# Mutating an antibody Fv against a VbhA domain protein

The starting design is an antibody Fv modelled against an antitoxin VbhA domain-containing protein from Zetaproteobacteria. All structures and binding outcomes here come from computation, and none has been measured.

Target sequence: MSFSDSPYDSPQAWYAAAIARETMLAVEEIRRRQLLADAHNAANNIRDPEVLSDQRLYIHGYMELEEYQSYLFSKYSKG

Starting heavy and light chains: VH: EVQLQQSGPELVKPGASVKMSCKASGYDFTDHFMHWVKQKPGQGLEWIGFIDPKDGTTKYNEKFKGKATLTSDKSSSTAYMELSSLTSKDSAVYYCARAELFTLALDYWGQGTTLTVSS VL: DVLMTQTPLSLPVSLGDQASISCRSSQSLLNSNGNKALEWYLQKPGQSPKLLIYKVSNRFSGVPDRFSGSGSGTDFTLKISRVEAEDLGVYYCFQPSKNSFTFGGGTKLEIK

Predicted starting complex, target first:
């Protein structure tokens, strides 16, 4: 089985489609995701600027966690 | 504390199958891909595949398609790997390893399961 | 498939020495945003591998600052500025790509 189930032609197209979505997350949920990401980053020493920038896709609700991780996999695999 | 506890050593005959387990604790099992890695005695690491425990989606190294089958059980937070049609070439230590949430790098590894296929 | 070639196969050192381990890929690992998925793992004697470096140059949690990763394209390096006894073991580079998830063959760091 191939991990080629990306709905988009490229990671760039995927990103562009994601940030164009209307998001309906409440401000409180965004804050919760930011706090969880901050704690995770501190515990695991996650400092890479691109990783931190990409986390905003999840934090602001452009992607849920499963989609976000699939996006990262595609981004690093397809290039 | 994140832990991946793998099942104990296996001694099996050629032609049999074996199913080994990797029980996760200390985190939300369904949020992390689970990878499997082979290491033959005195040799390097070889990637087998991964499973997404949330929906059971898998990806395999082509070399292991037909040899390895990855499954998981959300209720027990356990990932499984079954190896079929065993030969002496399958004798190795097998690791499970968790993908980190945001980088997908393999941040925690199980202790390994030793499989010996008697020749 | 992307082949990962590590050199040297064995690297004898004295404690306190600097060590340098090379990893070369058969294809460029650059994506549209640069090299992104090259990782380093250490397997100490009798233990499971542990993550040291993600995305070429980022130390994971608990990894001392004497470890540094660098590289681009096809050539990547892990350096240890002052080797300690706890650093001994086998170092593996790893690249996860769509068609090939491959480890390098390993470099054994050992005492002279």
């Amino acid at each position: 089985m191939s991990f080629s189930d990306s709905p988009y032609d490229s990671p760039q197209a995927w990103y562009a489609a994601a940030i164009a979505r209307e998001t309906m997350l409440a401000v409180e949920e965004i804050r919760r995701r930011q706090l969880l990401a901050d704690a995770h980053n501190a515990a695991n020493n996650i400092r890479d600027p691109e990783v931190l920038s990409d986390q905003r896709l999840y934090i602001h609700g452009y992607m849920e966690l499963e989609e976000y991780q699939s996006y990262l996999f595609s981004k690093y695999s397809k290039g | 504390e994140v832990q991946l506890q793998q099942s104990g050593p296996e001694l099996v005959k050629p032609g049999a199958s074996v199913k080994m387990s990797c029980k996760a604790s200390g985190y939300d099992f369904t949020d992390h891909f689970m990878h499997w890695v082979k290491q033959k005695p005195g040799q390097g690491l070889e990637w087998i595949g991964f499973i997404d425990p949330k929906d059971g989606t898998t990806k395999y190294n082509e070399k292991f398609k037909g040899k390895a089958t990855l499954t998981s059980d959300k209720s027990s937070s356990t990932a499984y790997m079954e190896l079929s049609s065993l030969t002496s070439k399958d004798s190795a230590v097998y690791y499970c390893a968790r993908a980190e949430l945001f980088t997908l790098a393999l941040d925690y590894w199980g202790q390994g399961t030793t499989l010996t296929v008697s020749s | 498939d992307v082949l990962m070639t590590q050199t040297p196969l064995s690297l004898p050192v004295s404690l306190g020495d600097q060590a340098s381990i090379s990893c070369r890929s058969s294809q460029s690992l650059l994506n549209s945003n640069g090299n992104k998925a090259l990782e380093w793992y250490l397997q100490k004697p009798g233990q499971s591998p542990k993550l040291l470096i993600y995305k070429v140059s980022n130390r994971f949690s608990g990894v001392p600052d004497r470890f540094s990763g660098s590289g681009s394209g096809t050539d990547f390096t892990l350096k240890i500025s002052r080797v300690e006894a706890e650093d001994l073991g086998v170092y593996y580079c790893f690249q996860p790509s769509k068609n090939s998830f491959t480890f390098g063959g390993g470099t054994k760091l050992e005492i002279k």

Residues are numbered sequentially along each chain, without an antibody numbering scheme. Heavy CDR-H3 lies against target helices, touching His40, Tyr68, Gln69 and Leu72, while CDR-H2 meets target Phe3, Glu66 and Phe73. Light CDR-L2 follows the target from Ala43 to Glu50, and CDR-L1 and CDR-L3 reach its C-terminal end.

Each variant is built from and compared with the incumbent, the best design so far.

## Light p.Ser32Ile and p.Asn58Glu

Problem: What happens when light Ser32 in CDR-L1 becomes isoleucine and light Asn58 in CDR-L2 becomes glutamate?

Solution: The variant is far less likely to bind, by the model, and is dropped. Ser32 hydrogen-bonds to target Gln12 and Asn58 to target Asp48, whereas the variant cannot be placed reliably. Isoleucine lacks a hydroxyl and glutamate could repel Asp48, but either mutation might be responsible.

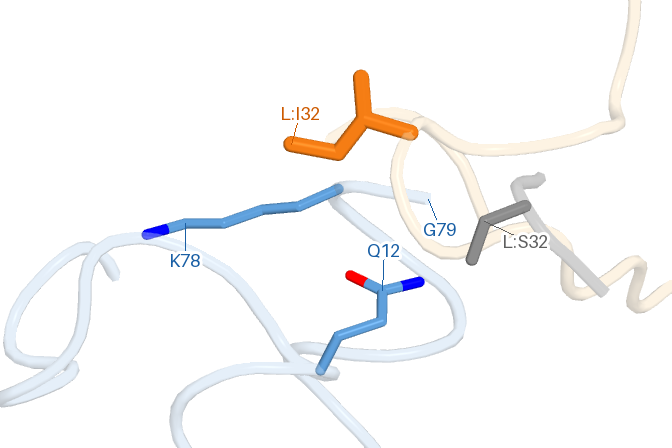
Light p.Ser32Ile is overlaid on the earlier pose near target Gln12, Lys78 and Gly79, with the old side chain gray, the new one orange and target residues blue. Dashes in these pictures mark polar contacts in a single prediction; the discussion ignores those that don't recur across predictions.

## Light p.Ala37Ser

Problem: How does adding a hydroxyl at light position 37, in CDR-L1, affect the design?

Solution: The modelled interaction is about as strong as before, so the incumbent stays. Both small side chains rest against target Tyr76, and the hydroxyl finds no target hydrogen bond. Light Asn31 loses touch with target Gly79 at no evident cost.

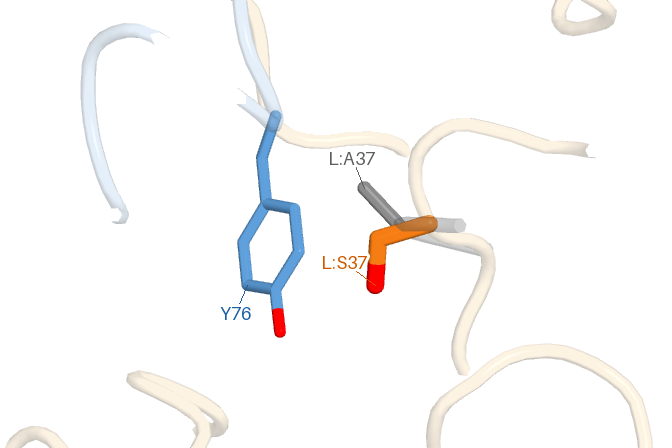
Light p.Ala37Ser is shown beside target Tyr76.

## Heavy p.Thr58Ile and light p.Ser61Gln

Problem: What follows from isoleucine at heavy 58 in CDR-H2 together with glutamine at light 61 in CDR-L2?

Solution: The pair is computed to be neutral and is not kept. Thr58 only grazes target Met1, and isoleucine makes no lasting contact. Gln61 trades serine's hydrogen bond to the target Ala43 backbone for packing, while retaining the main-chain bond with target Asn44. That bond needs no particular side chain, which may explain the tolerance.

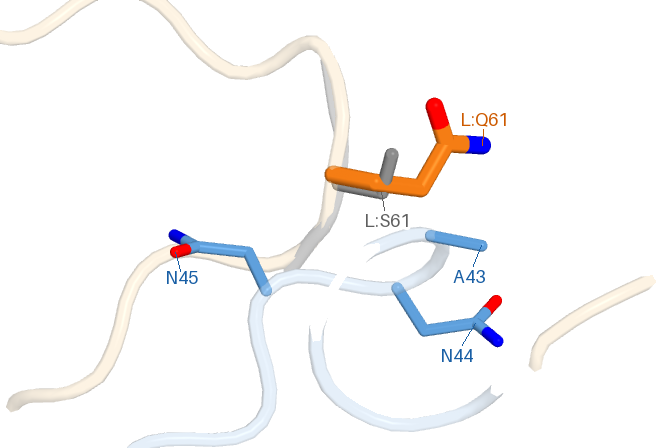
Light p.Ser61Gln is shown with target Ala43, Asn44 and Asn45.

## Heavy p.Asp31Gly and light p.Phe101Tyr

Problem: How does the design respond to glycine at heavy 31 in CDR-H1 and tyrosine at light 101 in CDR-L3?

Solution: By the model, binding is about equally likely, and neither mutation is retained. Glycine gives up aspartate's contact with target Leu65 but preserves the backbone hydrogen bond to target Gln69. Tyrosine meets target Phe73 just as phenylalanine does, so the important features probably survive at both sites.

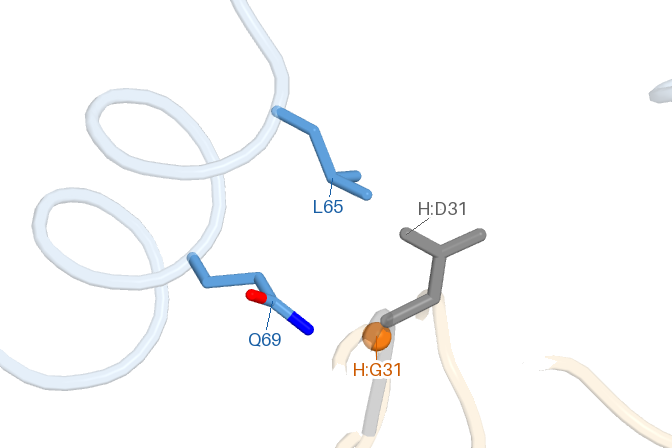
Heavy p.Asp31Gly is shown with target Leu65 and Gln69.

## Heavy p.Leu104Arg and light p.Arg59Met

Problem: What is the effect of arginine at heavy 104 in CDR-H3 combined with methionine at light 59 in CDR-L2?

Solution: The combination is computed to be strongly unfavorable and is discarded. No dependable binding arrangement emerges. Leu104 normally nestles against target Gln69, Leu72 and Phe73, a largely nonpolar patch poorly suited to a charge. Arg59 bonds to target Asn45 through its backbone, which methionine could also do. Suspicion therefore falls on Arg104, although neither mutation is tested alone.

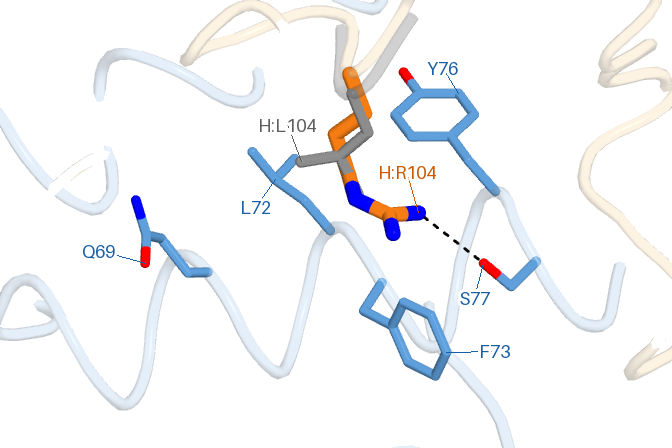
Heavy p.Leu104Arg is shown among target Gln69, Leu72, Phe73, Tyr76 and Ser77.

## Heavy p.Phe33Trp

Problem: What does tryptophan do in place of heavy Phe33, in CDR-H1?

Solution: The modelled interaction gets stronger, and this variant becomes the incumbent. Phenylalanine touches target Gln69, while tryptophan also reaches target Phe3 and Phe73. Its broader ring system appears to fill the space between an aromatic residue on the N-terminal loop and another on a helix.

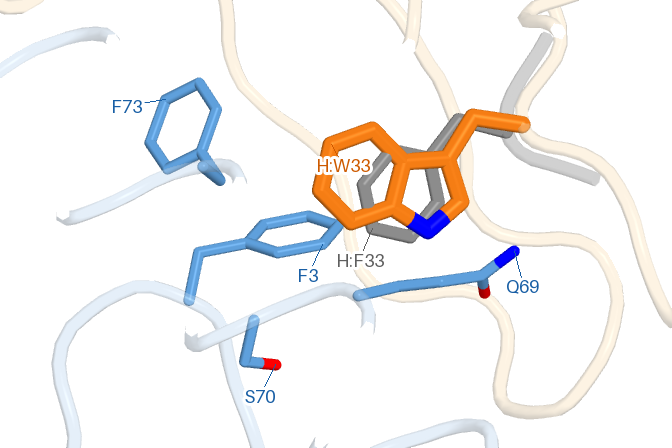
Heavy p.Phe33Trp is shown with target Phe3, Gln69, Ser70 and Phe73.

## Light p.Asn31Gly

Problem: What comes of removing the side chain of light Asn31, in CDR-L1?

Solution: The predicted chance of binding hardly moves, and Asn31 stays. In the incumbent it only brushes target Lys75 and Lys78, and glycine is similarly marginal near target Gly79. This edge position seems to have little to lose.

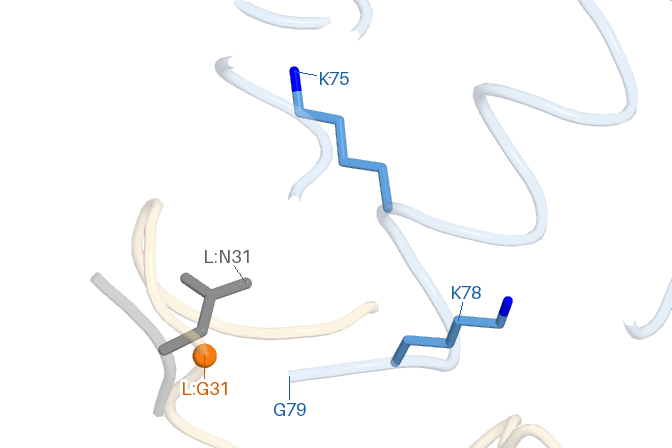
Light p.Asn31Gly is shown near target Lys75, Lys78 and Gly79.

## Heavy p.Trp33Leu

Problem: How does leucine compare with tryptophan at heavy 33?

Solution: Leucine makes the design much less likely to bind, by the model, so Trp33 remains. Tryptophan spans target Phe3, Gln69 and Phe73, but the leucine variant has no trustworthy placement. Hydrophobicity alone seems insufficient without a broad, flat ring.

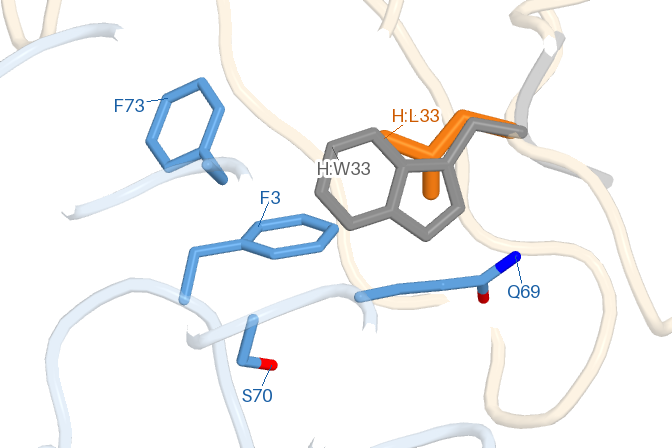
Heavy p.Trp33Leu is overlaid on the earlier pose with target Phe3, Gln69, Ser70 and Phe73.

## Heavy p.Phe102Ile

Problem: What happens when heavy Phe102, in CDR-H3, becomes isoleucine?

Solution: This mutation is computed to be highly unfavorable and is set aside. Phe102 sits among target Ala37, His40, Gln55 and Tyr68, and with isoleucine the model cannot settle on a complex. A shorter, branched side chain probably fails to fill this partly aromatic pocket.

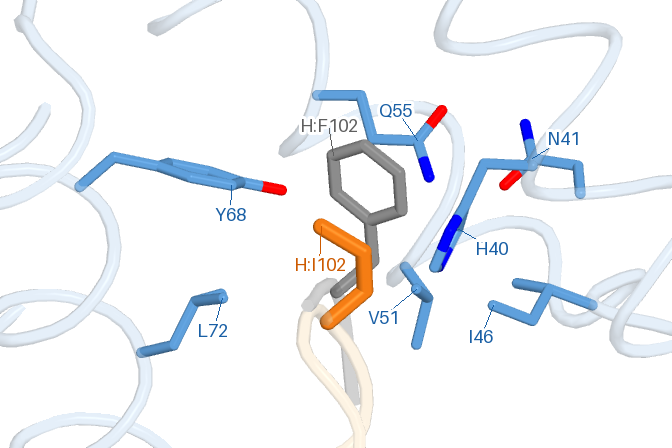
Heavy p.Phe102Ile is shown with target His40, Asn41, Ile46, Val51, Gln55, Tyr68 and Leu72.

## Heavy p.Phe102Lys and light p.Phe60Ile

Problem: How does lysine at heavy 102 fare alongside isoleucine at light 60, in CDR-L2?

Solution: The modelled interaction gets far weaker, leaving the incumbent in place. The variant's position on the target is uncertain. Lysine would put a charge into the Phe102 pocket, and isoleucine removes the ring lying against target Asn44. Losing Phe102 could suffice, given the previous variant, but the two effects are not separated.

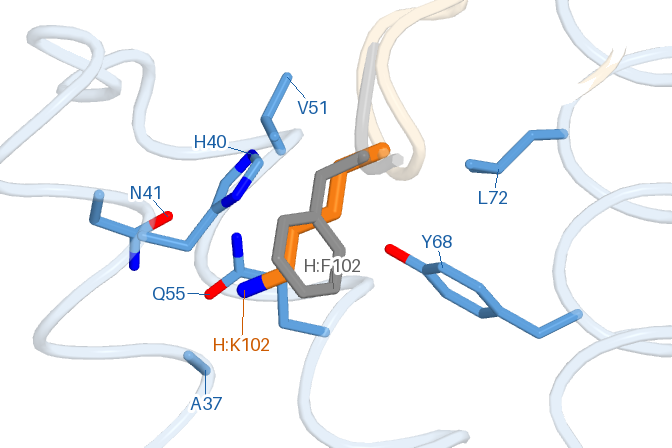
Heavy p.Phe102Lys is overlaid on the earlier pose among target Ala37, His40, Asn41, Val51, Gln55, Tyr68 and Leu72.

## Heavy p.Leu101Phe

Problem: What results from replacing heavy Leu101, in CDR-H3, with phenylalanine?

Solution: The variant is less likely to bind, by the model, and is not kept. Leucine contacts target Leu65, while phenylalanine also reaches target Leu36 and Tyr58. Elsewhere, heavy Glu100 gains a hydrogen bond to target Asn44, and light Lys55 presses against target Glu50. These gains do not explain the decline; the bulkier ring may strain the loop's fit.

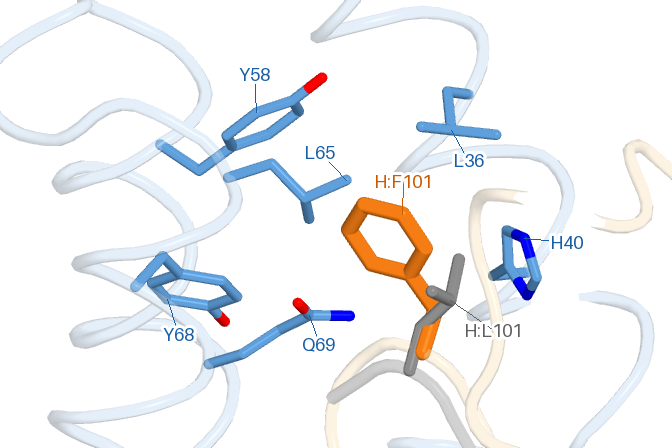
Heavy p.Leu101Phe is shown with target Leu36, His40, Tyr58, Leu65, Tyr68 and Gln69.

## Heavy p.Thr57Ser and light p.Pro96Tyr

Problem: What do serine at heavy 57 in CDR-H2 and tyrosine at light 96 in CDR-L3 do together?

Solution: The pair is computed to be favorable, and both mutations enter the incumbent. Serine keeps threonine's contact with target Phe3. Tyrosine lies against target Tyr76, which proline scarcely reaches.

Light Asn31 and Asn35 gain hydrogen bonds to the backbone of target Lys78 and Lys75, respectively, and light Asn33 meets target Pro11. Meanwhile, light Ser32 loses its bond to target Gln12, and light Lys55 its salt bridge to target Asp48. The new aromatic contact is a plausible contributor, but neither mutation can take sole credit.

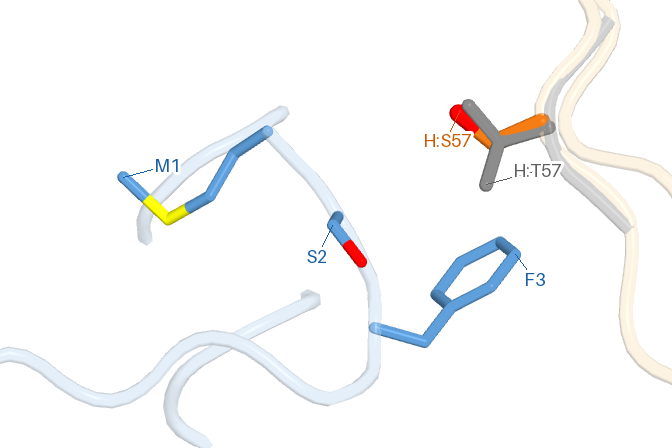
Heavy p.Thr57Ser is shown beside target Met1, Ser2 and Phe3.

## Light p.Asn58Gly

Problem: What is the effect of glycine at light 58, in CDR-L2?

Solution: The modelled interaction holds roughly steady, so the incumbent is unchanged. Asparagine's hydrogen bond and packing with target Asp48 disappear, as do the new bonds from light Asn31 and Asn35. Possibly in compensation, light Lys36 forms a salt bridge with Asp48 and light Tyr54 bonds to its backbone. This suggests that losing Asn58 does not by itself explain the earlier glutamate-containing variant.

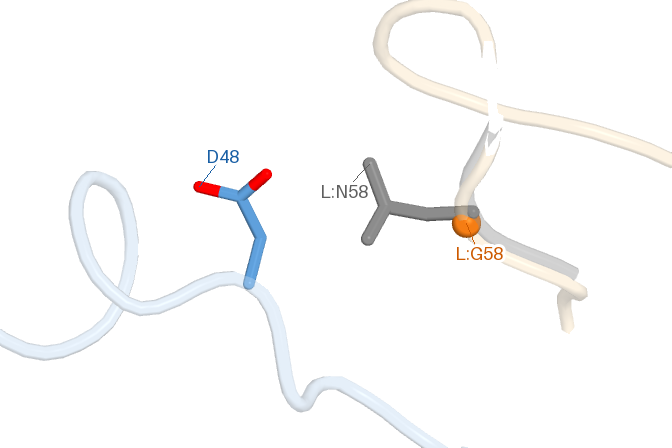
Light p.Asn58Gly is shown with target Asp48.

## Light p.Phe60Ala

Problem: How does the design fare with alanine in place of light Phe60?

Solution: Binding becomes far less likely, by the model, and Phe60 is retained. Its ring lies against target Asn44, whereas alanine only skims target Asn45. Neighboring light Ser61 also loses its main-chain hydrogen bond with Asn44, so the ring probably helps hold CDR-L2 against the target. The earlier p.Phe60Ile may thus have carried its own cost.

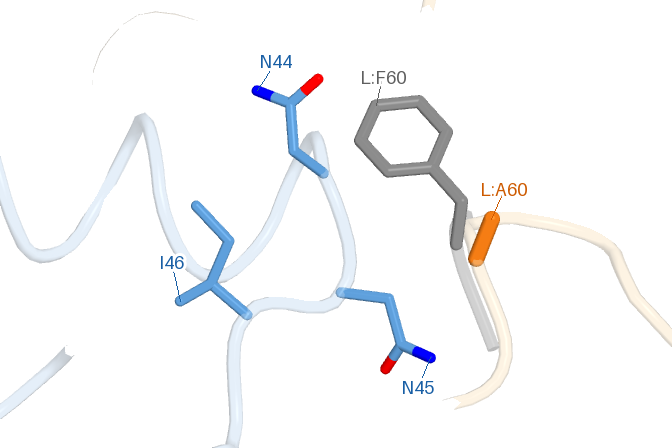
Light p.Phe60Ala is shown with target Asn44, Asn45 and Ile46.

## Heavy p.Trp33Phe

Problem: What happens if heavy 33 returns to phenylalanine in the current incumbent?

Solution: The reversion is computed to be very unfavorable, so tryptophan stays. Phenylalanine keeps target Gln69 but no longer reaches target Phe3 or Phe73. Heavy Lys59 picks up a contact with Phe3, while light Asn33 and Asn35 lose interactions. Taken with the leucine result, this suggests that ring size matters here as well as aromatic character.

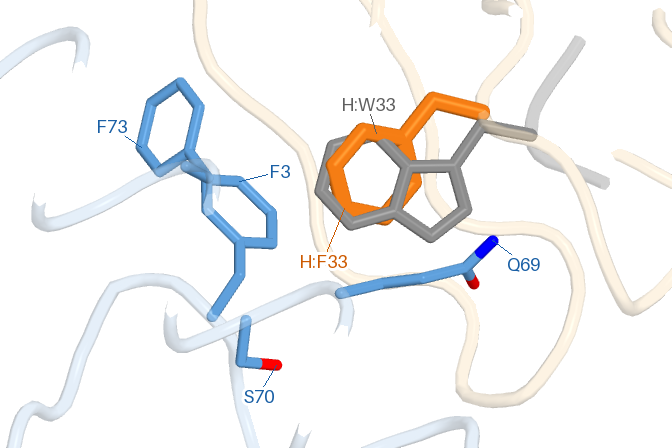
Heavy p.Trp33Phe is shown with target Phe3, Gln69, Ser70 and Phe73.

## Heavy p.Asp52Arg

Problem: What follows from reversing the charge at heavy 52, in CDR-H2?

Solution: The modelled interaction strengthens, giving a new incumbent. Aspartate sits near the similarly charged target Glu66. Arginine removes that pairing, keeps the contact with target Phe3 and hydrogen-bonds to target Ser70. Heavy Thr58 gains main-chain bonds with target Met1 and Phe3, and heavy Leu104 exchanges target Tyr76 for Gln69. No salt bridge to Glu66 appears, so relieved repulsion and new hydrogen bonds are the likelier explanation.

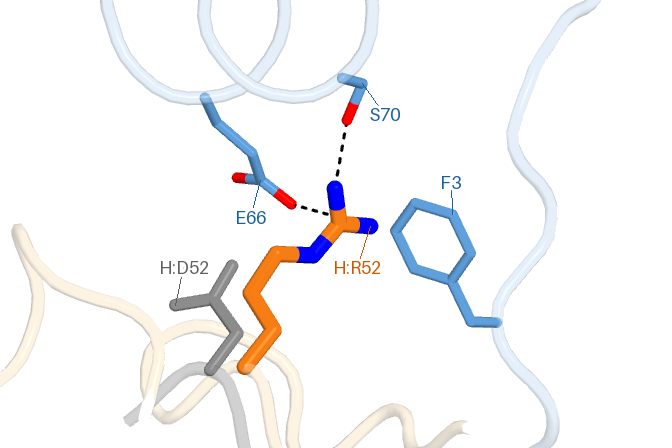
Heavy p.Asp52Arg is shown with target Phe3, Glu66 and Ser70.

## The resulting design

The best design overall carries heavy p.Phe33Trp, p.Asp52Arg and p.Thr57Ser with light p.Pro96Tyr. By the model, it is far more likely to bind than the starting design, and its interface is predicted with confidence.

Final heavy and light chains: VH: EVQLQQSGPELVKPGASVKMSCKASGYDFTDHWMHWVKQKPGQGLEWIGFIRPKDGSTKYNEKFKGKATLTSDKSSSTAYMELSSLTSKDSAVYYCARAELFTLALDYWGQGTTLTVSS VL: DVLMTQTPLSLPVSLGDQASISCRSSQSLLNSNGNKALEWYLQKPGQSPKLLIYKVSNRFSGVPDRFSGSGSGTDFTLKISRVEAEDLGVYYCFQYSKNSFTFGGGTKLEIK

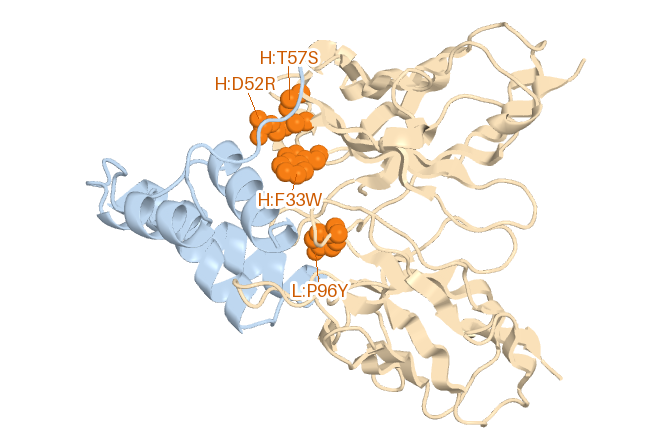
The whole final complex shows the target in pale blue, the binder in pale orange and the side chains that differ from the start as orange spheres.

## What this target wants from a binder

The predictions favor well-fitted aromatic residues: tryptophan at heavy 33 between target Phe3 and Phe73, phenylalanine at heavy 102 beside target His40 and Tyr68, and phenylalanine at light 60 against target Asn44. They also favor arginine over aspartate at heavy 52, near target Glu66 and Ser70. Tyrosine at light 96, against target Tyr76, is supported only together with serine at heavy 57.

Light 31, 37 and 58 tolerate the small residues tried, without predicted gain. The predictions argue against shrinking the key rings or enlarging heavy Leu101 to phenylalanine. More tentatively, because the evidence comes from paired mutations, they favor keeping heavy 104 nonpolar and avoiding an acidic side chain opposite target Asp48.